# Substitutions in a minibinder for a DUF306 protein

The target was a DUF306 domain-containing protein from Flavobacteriales.

Target sequence: MKTKYIILIVLFTGLMLSCGSTKTAINPDDKFLGDWSLIAQSTPQGDVPITMTITKNKVGGFAGSLSSMMGDFAMRNLILKAGVISCDFDVQGAIFEFKGVFSNDEFKGETLGPGQSYITNGKRKVD

Starting minibinder: SNNERLANFAYRRIRDYLRQGDLRGARRQLRRFDRYMEEYMSREEIRRYRRMFRRFRRRLAGQ

In silico complex, binder last:
């Protein structure tokens, strides 16, 4: 019984090491990971603060979200390359688009709804 | 003011959730508004809007 547990532990440890040896390539856009404080200007509800969150997924790609008083929306079809971001998101069945450009700790972009767009600018969130 | 517009939006949405019996939606919207107040409002504005939402907080706390 003890010998069987030692063999199982060694096999389990070996599997953990194999899984743990997967490398994620360094991506120059990793510097944009984190939280960003944005404002969508002149919406029907006024100027709406948005927290944009950019994270790394399990395969080394990017994932993100937009959170505000209006709701919490996952970014879909997210592309982040060379400091340019684009995605879409669903608001109650309507497709909105979001895009913009990072410059250091600043962001300049737009949120595009059906028939209208809103300037959406901001900065990296600082605690 | 912009804070007043967003507070009124949150108030109406919570009221509408409560009218539909959607207590989870009402609590979620209240949490969104609380986060907004703490991040974007002065202490004086927070006191004002906490008074405005007092009945909702009591109603949702008893659930």
């Amino acid at each position: 019984m003890k010998t069987k547990y030692i063999i199982l532990i060694v096999l389990f440890t070996g599997l953990m090491l194999s899984c743990g040896s997967t490398k994620t390539a360094i991506n120059p856009d990793d510097k944009f990971l984190g939280d960003w404080s944005l404002i969508a200007q002149s919406t029907p509800q006024g100027d709406v603060p948005i927290t944009m969150t950019i994270t790394k997924n399990k395969v080394g790609g990017f994932a993100g979200s937009l959170s505000s008083m209006m709701g919490d929306f996952a970014m879909r079809n997210l592309i982040l390359k060379a400091g340019v971001i684009s995605c879409d998101f669903d608001v109650q069945g309507a497709i909105f688009e979001f895009k913009g450009v990072f410059s250091n700790d600043e962001f300049k972009g737009e949120t595009l709804g059906p028939g209208q767009s809103y300037i959406t600018n901001g900065k990296r969130k600082v605690d | 003011s912009n804070n007043e517009r967003l507070a009124n939006f949150a108030y109406r949405r919570i009221r509408d959730y409560l009218r539909q019996g959607d207590l989870r939606g009402a609590r979620r919207q209240l949490r969104r508004f609380d986060r907004y107040m703490e991040e974007y409002m002065s202490r004086e504005e927070i006191r004002r809007y906490r008074r405005m939402f007092r009945r909702f907080r009591r109603r949702l706390a008893g659930q």

Every structure and outcome here was predicted by computer, and none was measured in an assay.

## Binder helices 1 and 2

In silico, the affinity of the first candidate, R5→I + F33→Y + E39→H, fell far below that of the starting design, the initial reference. Binder R5 had grazed target Q45 and G46, F33 had packed against target M69, and E39 had formed a salt bridge with target K125. The candidate had no reliable pose, and no single substitution could be blamed.

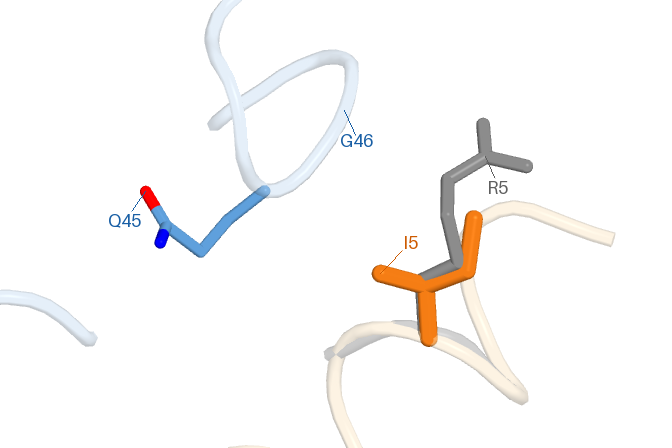
R5→I near target Q45 and G46, laid onto the earlier design's pose, with the old side chain gray, the new one orange and target residues blue. These views use one predicted model apiece and draw its polar contacts as dashes; the text follows the consensus of the predictions, so the two can differ.

Relative to the reference, R32→E greatly weakened the predicted association. On helix 2, R32 had lain against target M69 and G71 and paired with D72. Glutamate would put a negative charge beside that aspartate, a likely reason the model found no convincing placement.

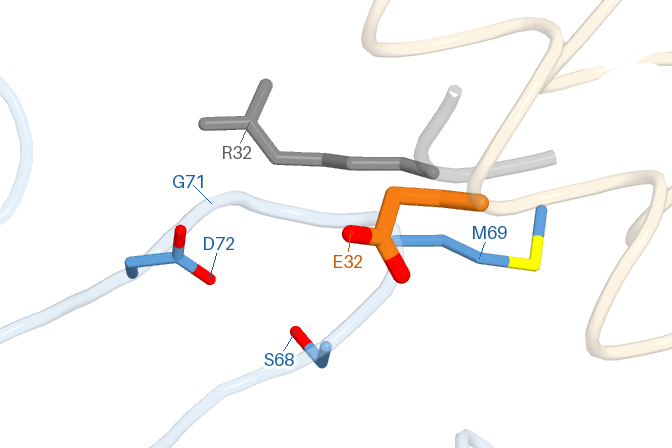
R32→E with target S68, M69, G71 and D72.

L6→N + F9→I + R13→N gave a much worse predicted binder. Along helix 1, L6 had rested on target Q45, F9 on Q45, M69 and M70, and R13 had hydrogen-bonded to the M70 backbone. No dependable complex emerged, perhaps because the substitutions together removed both nonpolar surface and reach.

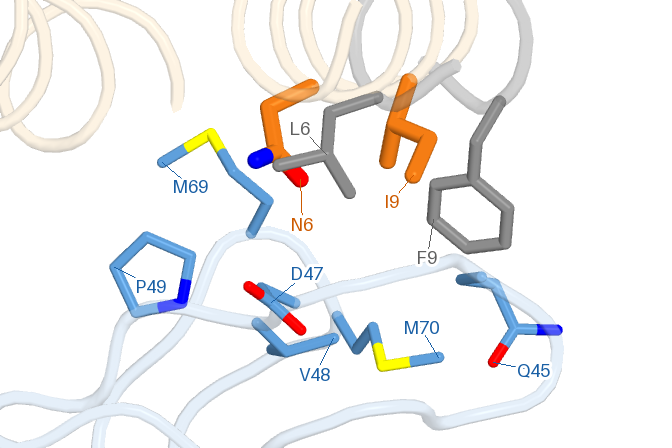
L6→N and F9→I with target Q45, D47, V48, P49, M69 and M70.

The computed affinity of N2→E declined sharply. Near the start of helix 1, N2 had packed against target D47 and hydrogen-bonded to its backbone. Glutamate lacks asparagine's side-chain hydrogen-bond donor and could repel D47, though the pose was too uncertain to confirm either explanation.

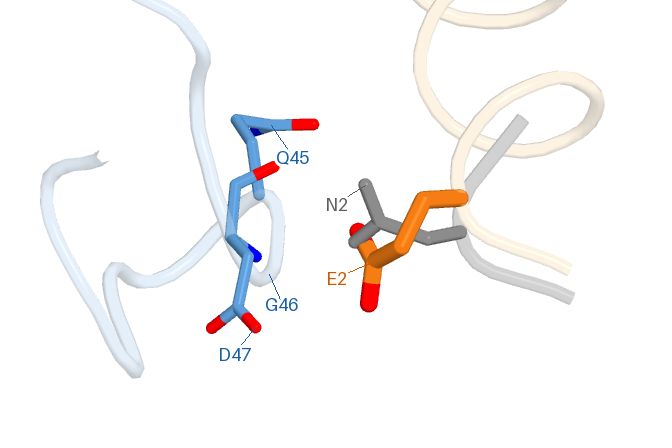
N2→E with target Q45, G46 and D47.

F9→S + Y36→F + Y40→H severely weakened the modelled association. The candidate shrank F9, removed the hydroxyl from Y36, which had covered target P49 and M69, and put a smaller ring in place of Y40, another partner of P49. Lost packing was a plausible cause, but the binder could not be placed reliably. The starting design remained the reference.

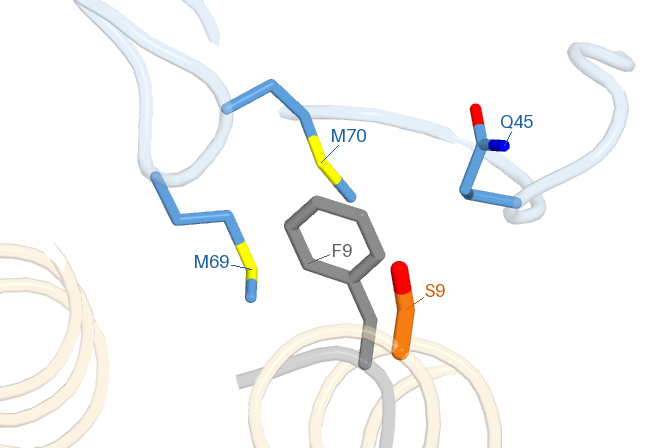
F9→S with target Q45, M69 and M70.

## Around the target's M69

L6→M produced a better predicted binder. Leucine had packed against target Q45, and methionine kept that contact while also reaching M69. Its longer, flexible chain may have helped it span the two in this background. This candidate became the reference.

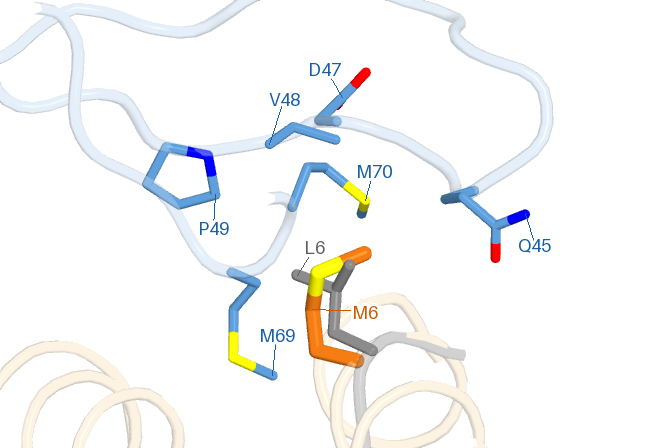
L6→M with target Q45, D47, V48, P49, M69 and M70.

In silico, F9→W lowered affinity relative to the new reference. Tryptophan kept phenylalanine's contacts with target Q45, M69 and M70, and binder M6 gained one with M70. However, binder R13 lost its hydrogen bonds to the M69 and M70 backbone, suggesting that the larger ring disturbed its neighbor on the helix.

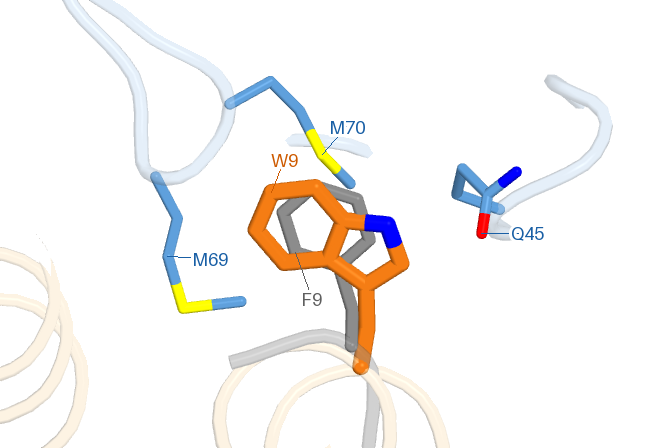
F9→W with target Q45, M69 and M70.

F33→Y left the predicted association about the same. Both rings packed against target M69, and the added hydroxyl found no new target partner. This made the tyrosine a less likely culprit in the first candidate, although that one had leucine at position 6. The reference kept F33.

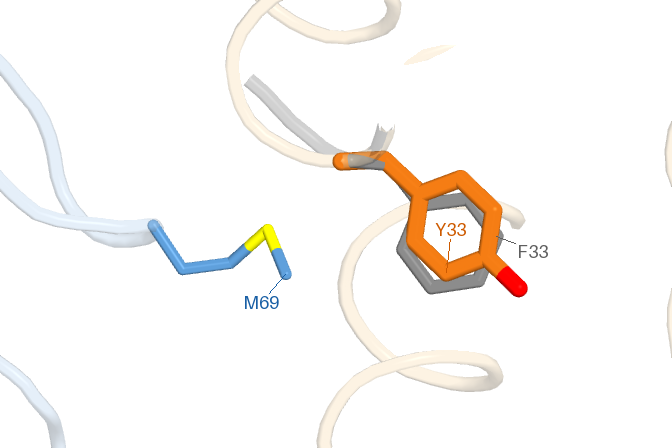
F33→Y with target M69.

Y36→L made for a far worse binder in the model. Tyrosine had spanned target P49 and M69, whereas the leucine candidate had no trustworthy pose. Aromatic rings pack well against proline and methionine, and a shorter, branched side chain probably could not cover both.

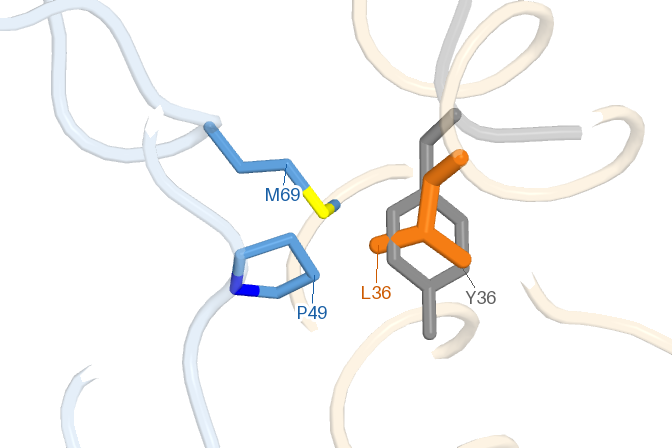
Y36→L with target P49 and M69.

The computed affinity of F33→M improved on the reference. Target M69 was the partner before and after, so the contacts alone did not explain the gain. A flexible chain may have fitted against M69 more closely than the rigid ring of phenylalanine or tyrosine. The reference now carried M6 and M33.

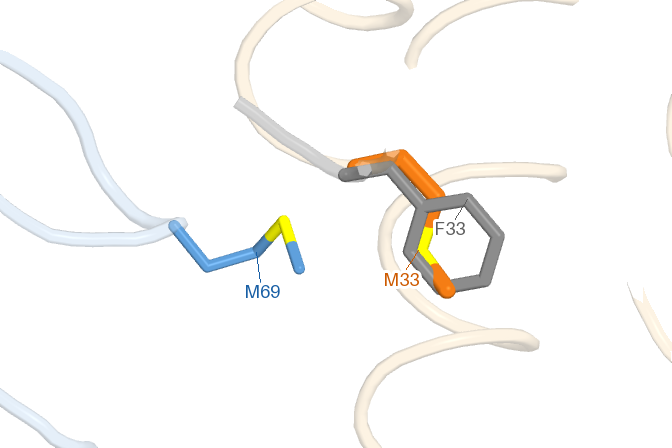
F33→M with target M69.

## The target's M70 and the binder's third helix

Relative to that reference, R13→H weakened the predicted association. Arginine had packed against target M70 and hydrogen-bonded to its backbone, while histidine made no lasting target contact. It was probably too short to reach.

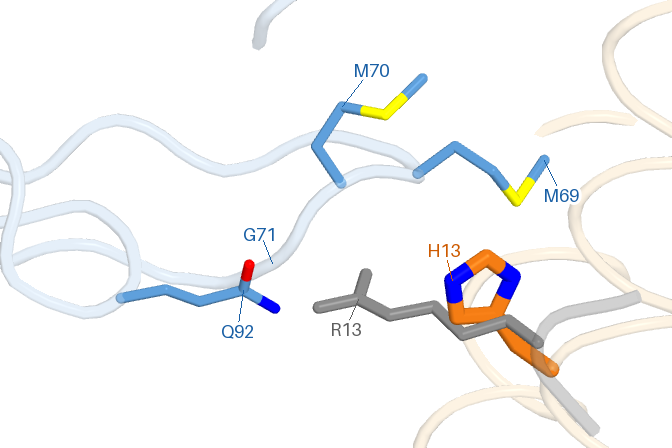
R13→H with target M69, M70, G71 and Q92.

E44→R brought essentially no change in predicted binding. Neither side chain at this helix 3 position touched the target consistently, which would explain why even a charge reversal mattered so little. It was not carried forward.

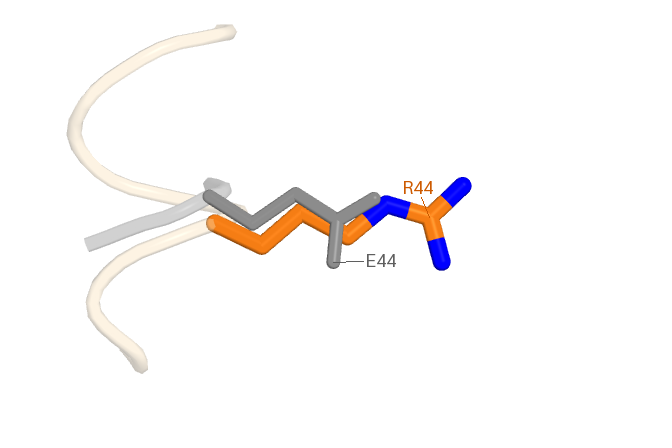
E44→R, with no target residue close enough to be drawn.

In silico, M6→L + F56→L + G62→Q improved affinity. Methionine had packed against target Q45 and M69, while the restored leucine only brushed Q45, D47, V48, P49, M69 and M70. Positions 56 and 62, on helix 3, had no persistent target contact before or after, so the contacts left the gain unexplained. An effect on the binder's own fold was possible, but no substitution could be credited alone. All three entered the reference, alongside M33.

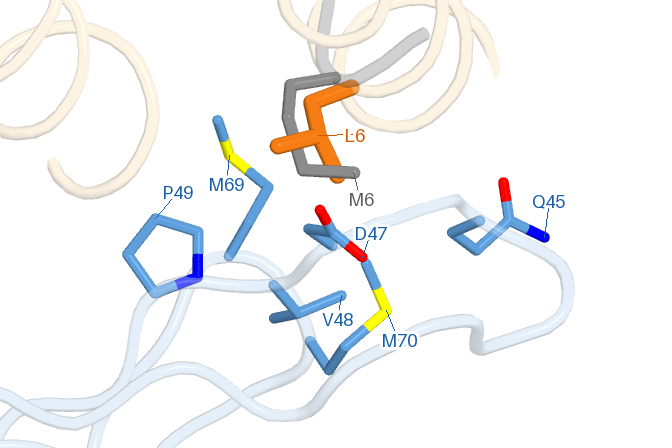
M6→L with target Q45, D47, V48, P49, M69 and M70.

## From the target's Q45 to D72

R5→F greatly weakened the modelled association. In the reference, binder R5 packed against target Q45, which phenylalanine barely reached. A rigid ring may have fitted this loop less well than arginine's flexible chain.

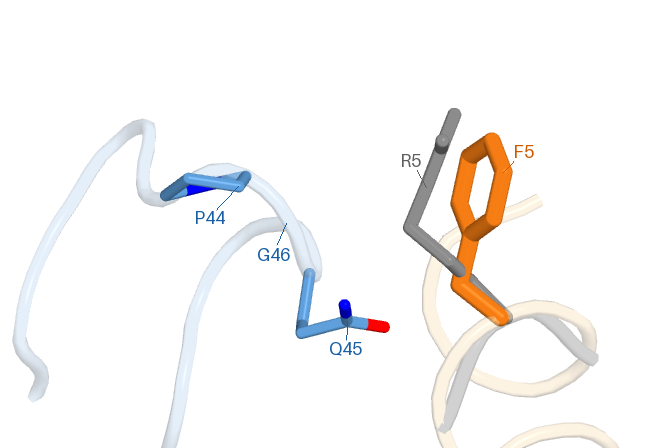
R5→F with target P44, Q45 and G46.

R5→E + R13→K + Y40→I yielded a much worse predicted binder. E5 only skimmed target Q45 and G46, K13 lost arginine's hydrogen bond to the M70 backbone despite keeping a positive charge, and I40 made only slight contact with P49, where tyrosine had packed. Each position lost something, and their shares of the decline could not be separated.

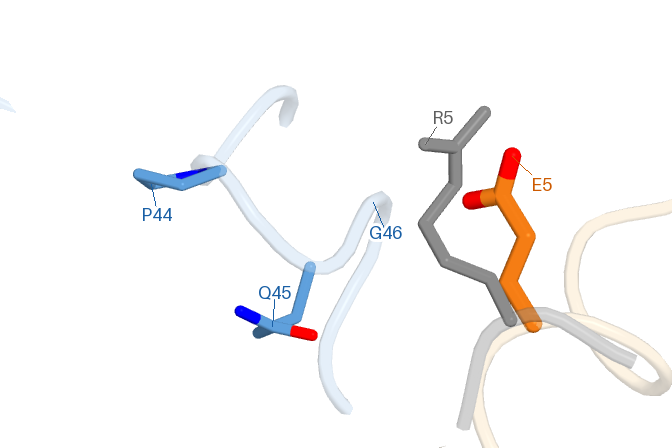
R5→E with target P44, Q45 and G46.

The computed affinity of R32→F dropped far below the reference. Phenylalanine still packed against target M69 and G71 and also lay against D72, while binder L6 gained packing with M69. The salt bridge to D72 was gone, however. Together with R32→E, this suggested that position 32 needed a positive charge as well as bulk.

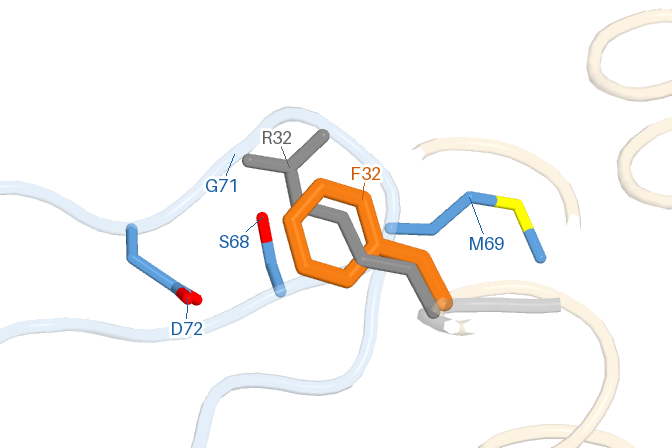
R32→F with target S68, M69, G71 and D72.

R5→L did not appreciably alter the predicted association. Leucine packed against target Q45 as arginine had, and binder L6 gained packing there too. A positive charge therefore seemed dispensable at position 5, provided the side chain fitted against Q45. The reference retained R5.

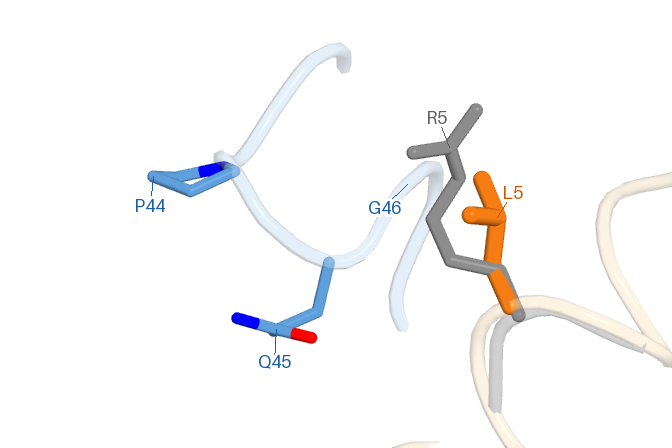
R5→L with target P44, Q45 and G46.

M33→F gave a far worse binder in the model. Both residues packed against target M69, so the contacts again did not account for the difference. This reversal did support the earlier preference for methionine, now in a background with L6, L56 and Q62.

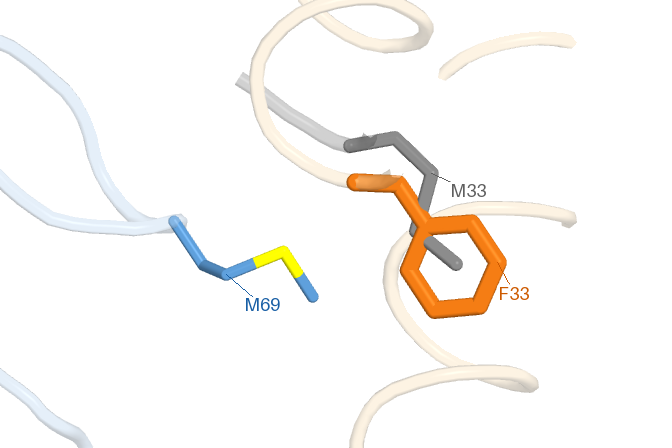
M33→F with target M69.

## The whole interface

The best design was F33→M + F56→L + G62→Q, with position 6 back at its original leucine. It had a confidently modelled interface and was predicted to bind far better than the starting design.

Final minibinder: SNNERLANFAYRRIRDYLRQGDLRGARRQLRRMDRYMEEYMSREEIRRYRRMFRRLRRRLAQQ

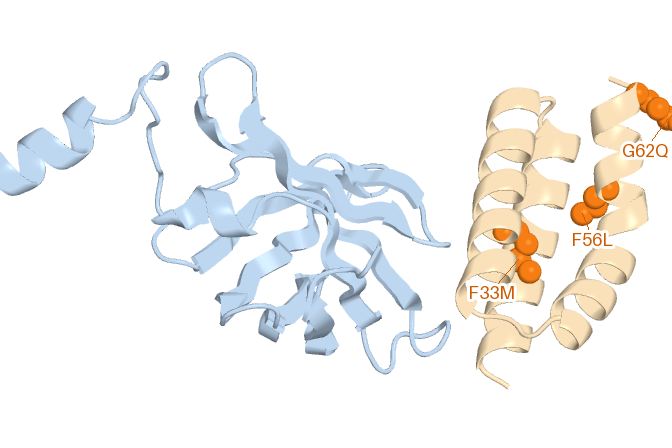
The final complex, with the target pale blue, the binder pale orange and side chains that differ from the start as orange spheres.

The predictions favored nonpolar packing around the target's M69, M70 and P49. On the binder, that meant phenylalanine over tryptophan at position 9, methionine over phenylalanine at 33, and tyrosine over leucine at 36. Against target Q45, position 5 accepted arginine or leucine, while the choice between leucine and methionine at 6 remained unsettled.

Around that packing, the predictions favored specific polar partners: binder N2 for the target's D47 backbone, R13 for the M70 backbone and R32 for D72. The final design also kept Q29 bonded to the M69 backbone, E39 paired with K125 and Y40 against P49, though none was tested alone.

The changes to avoid, by these predictions, were acidic side chains facing target D47 or D72, loss of the positive charge at binder position 32, shorter residues at 13 or 36, and phenylalanine at 5.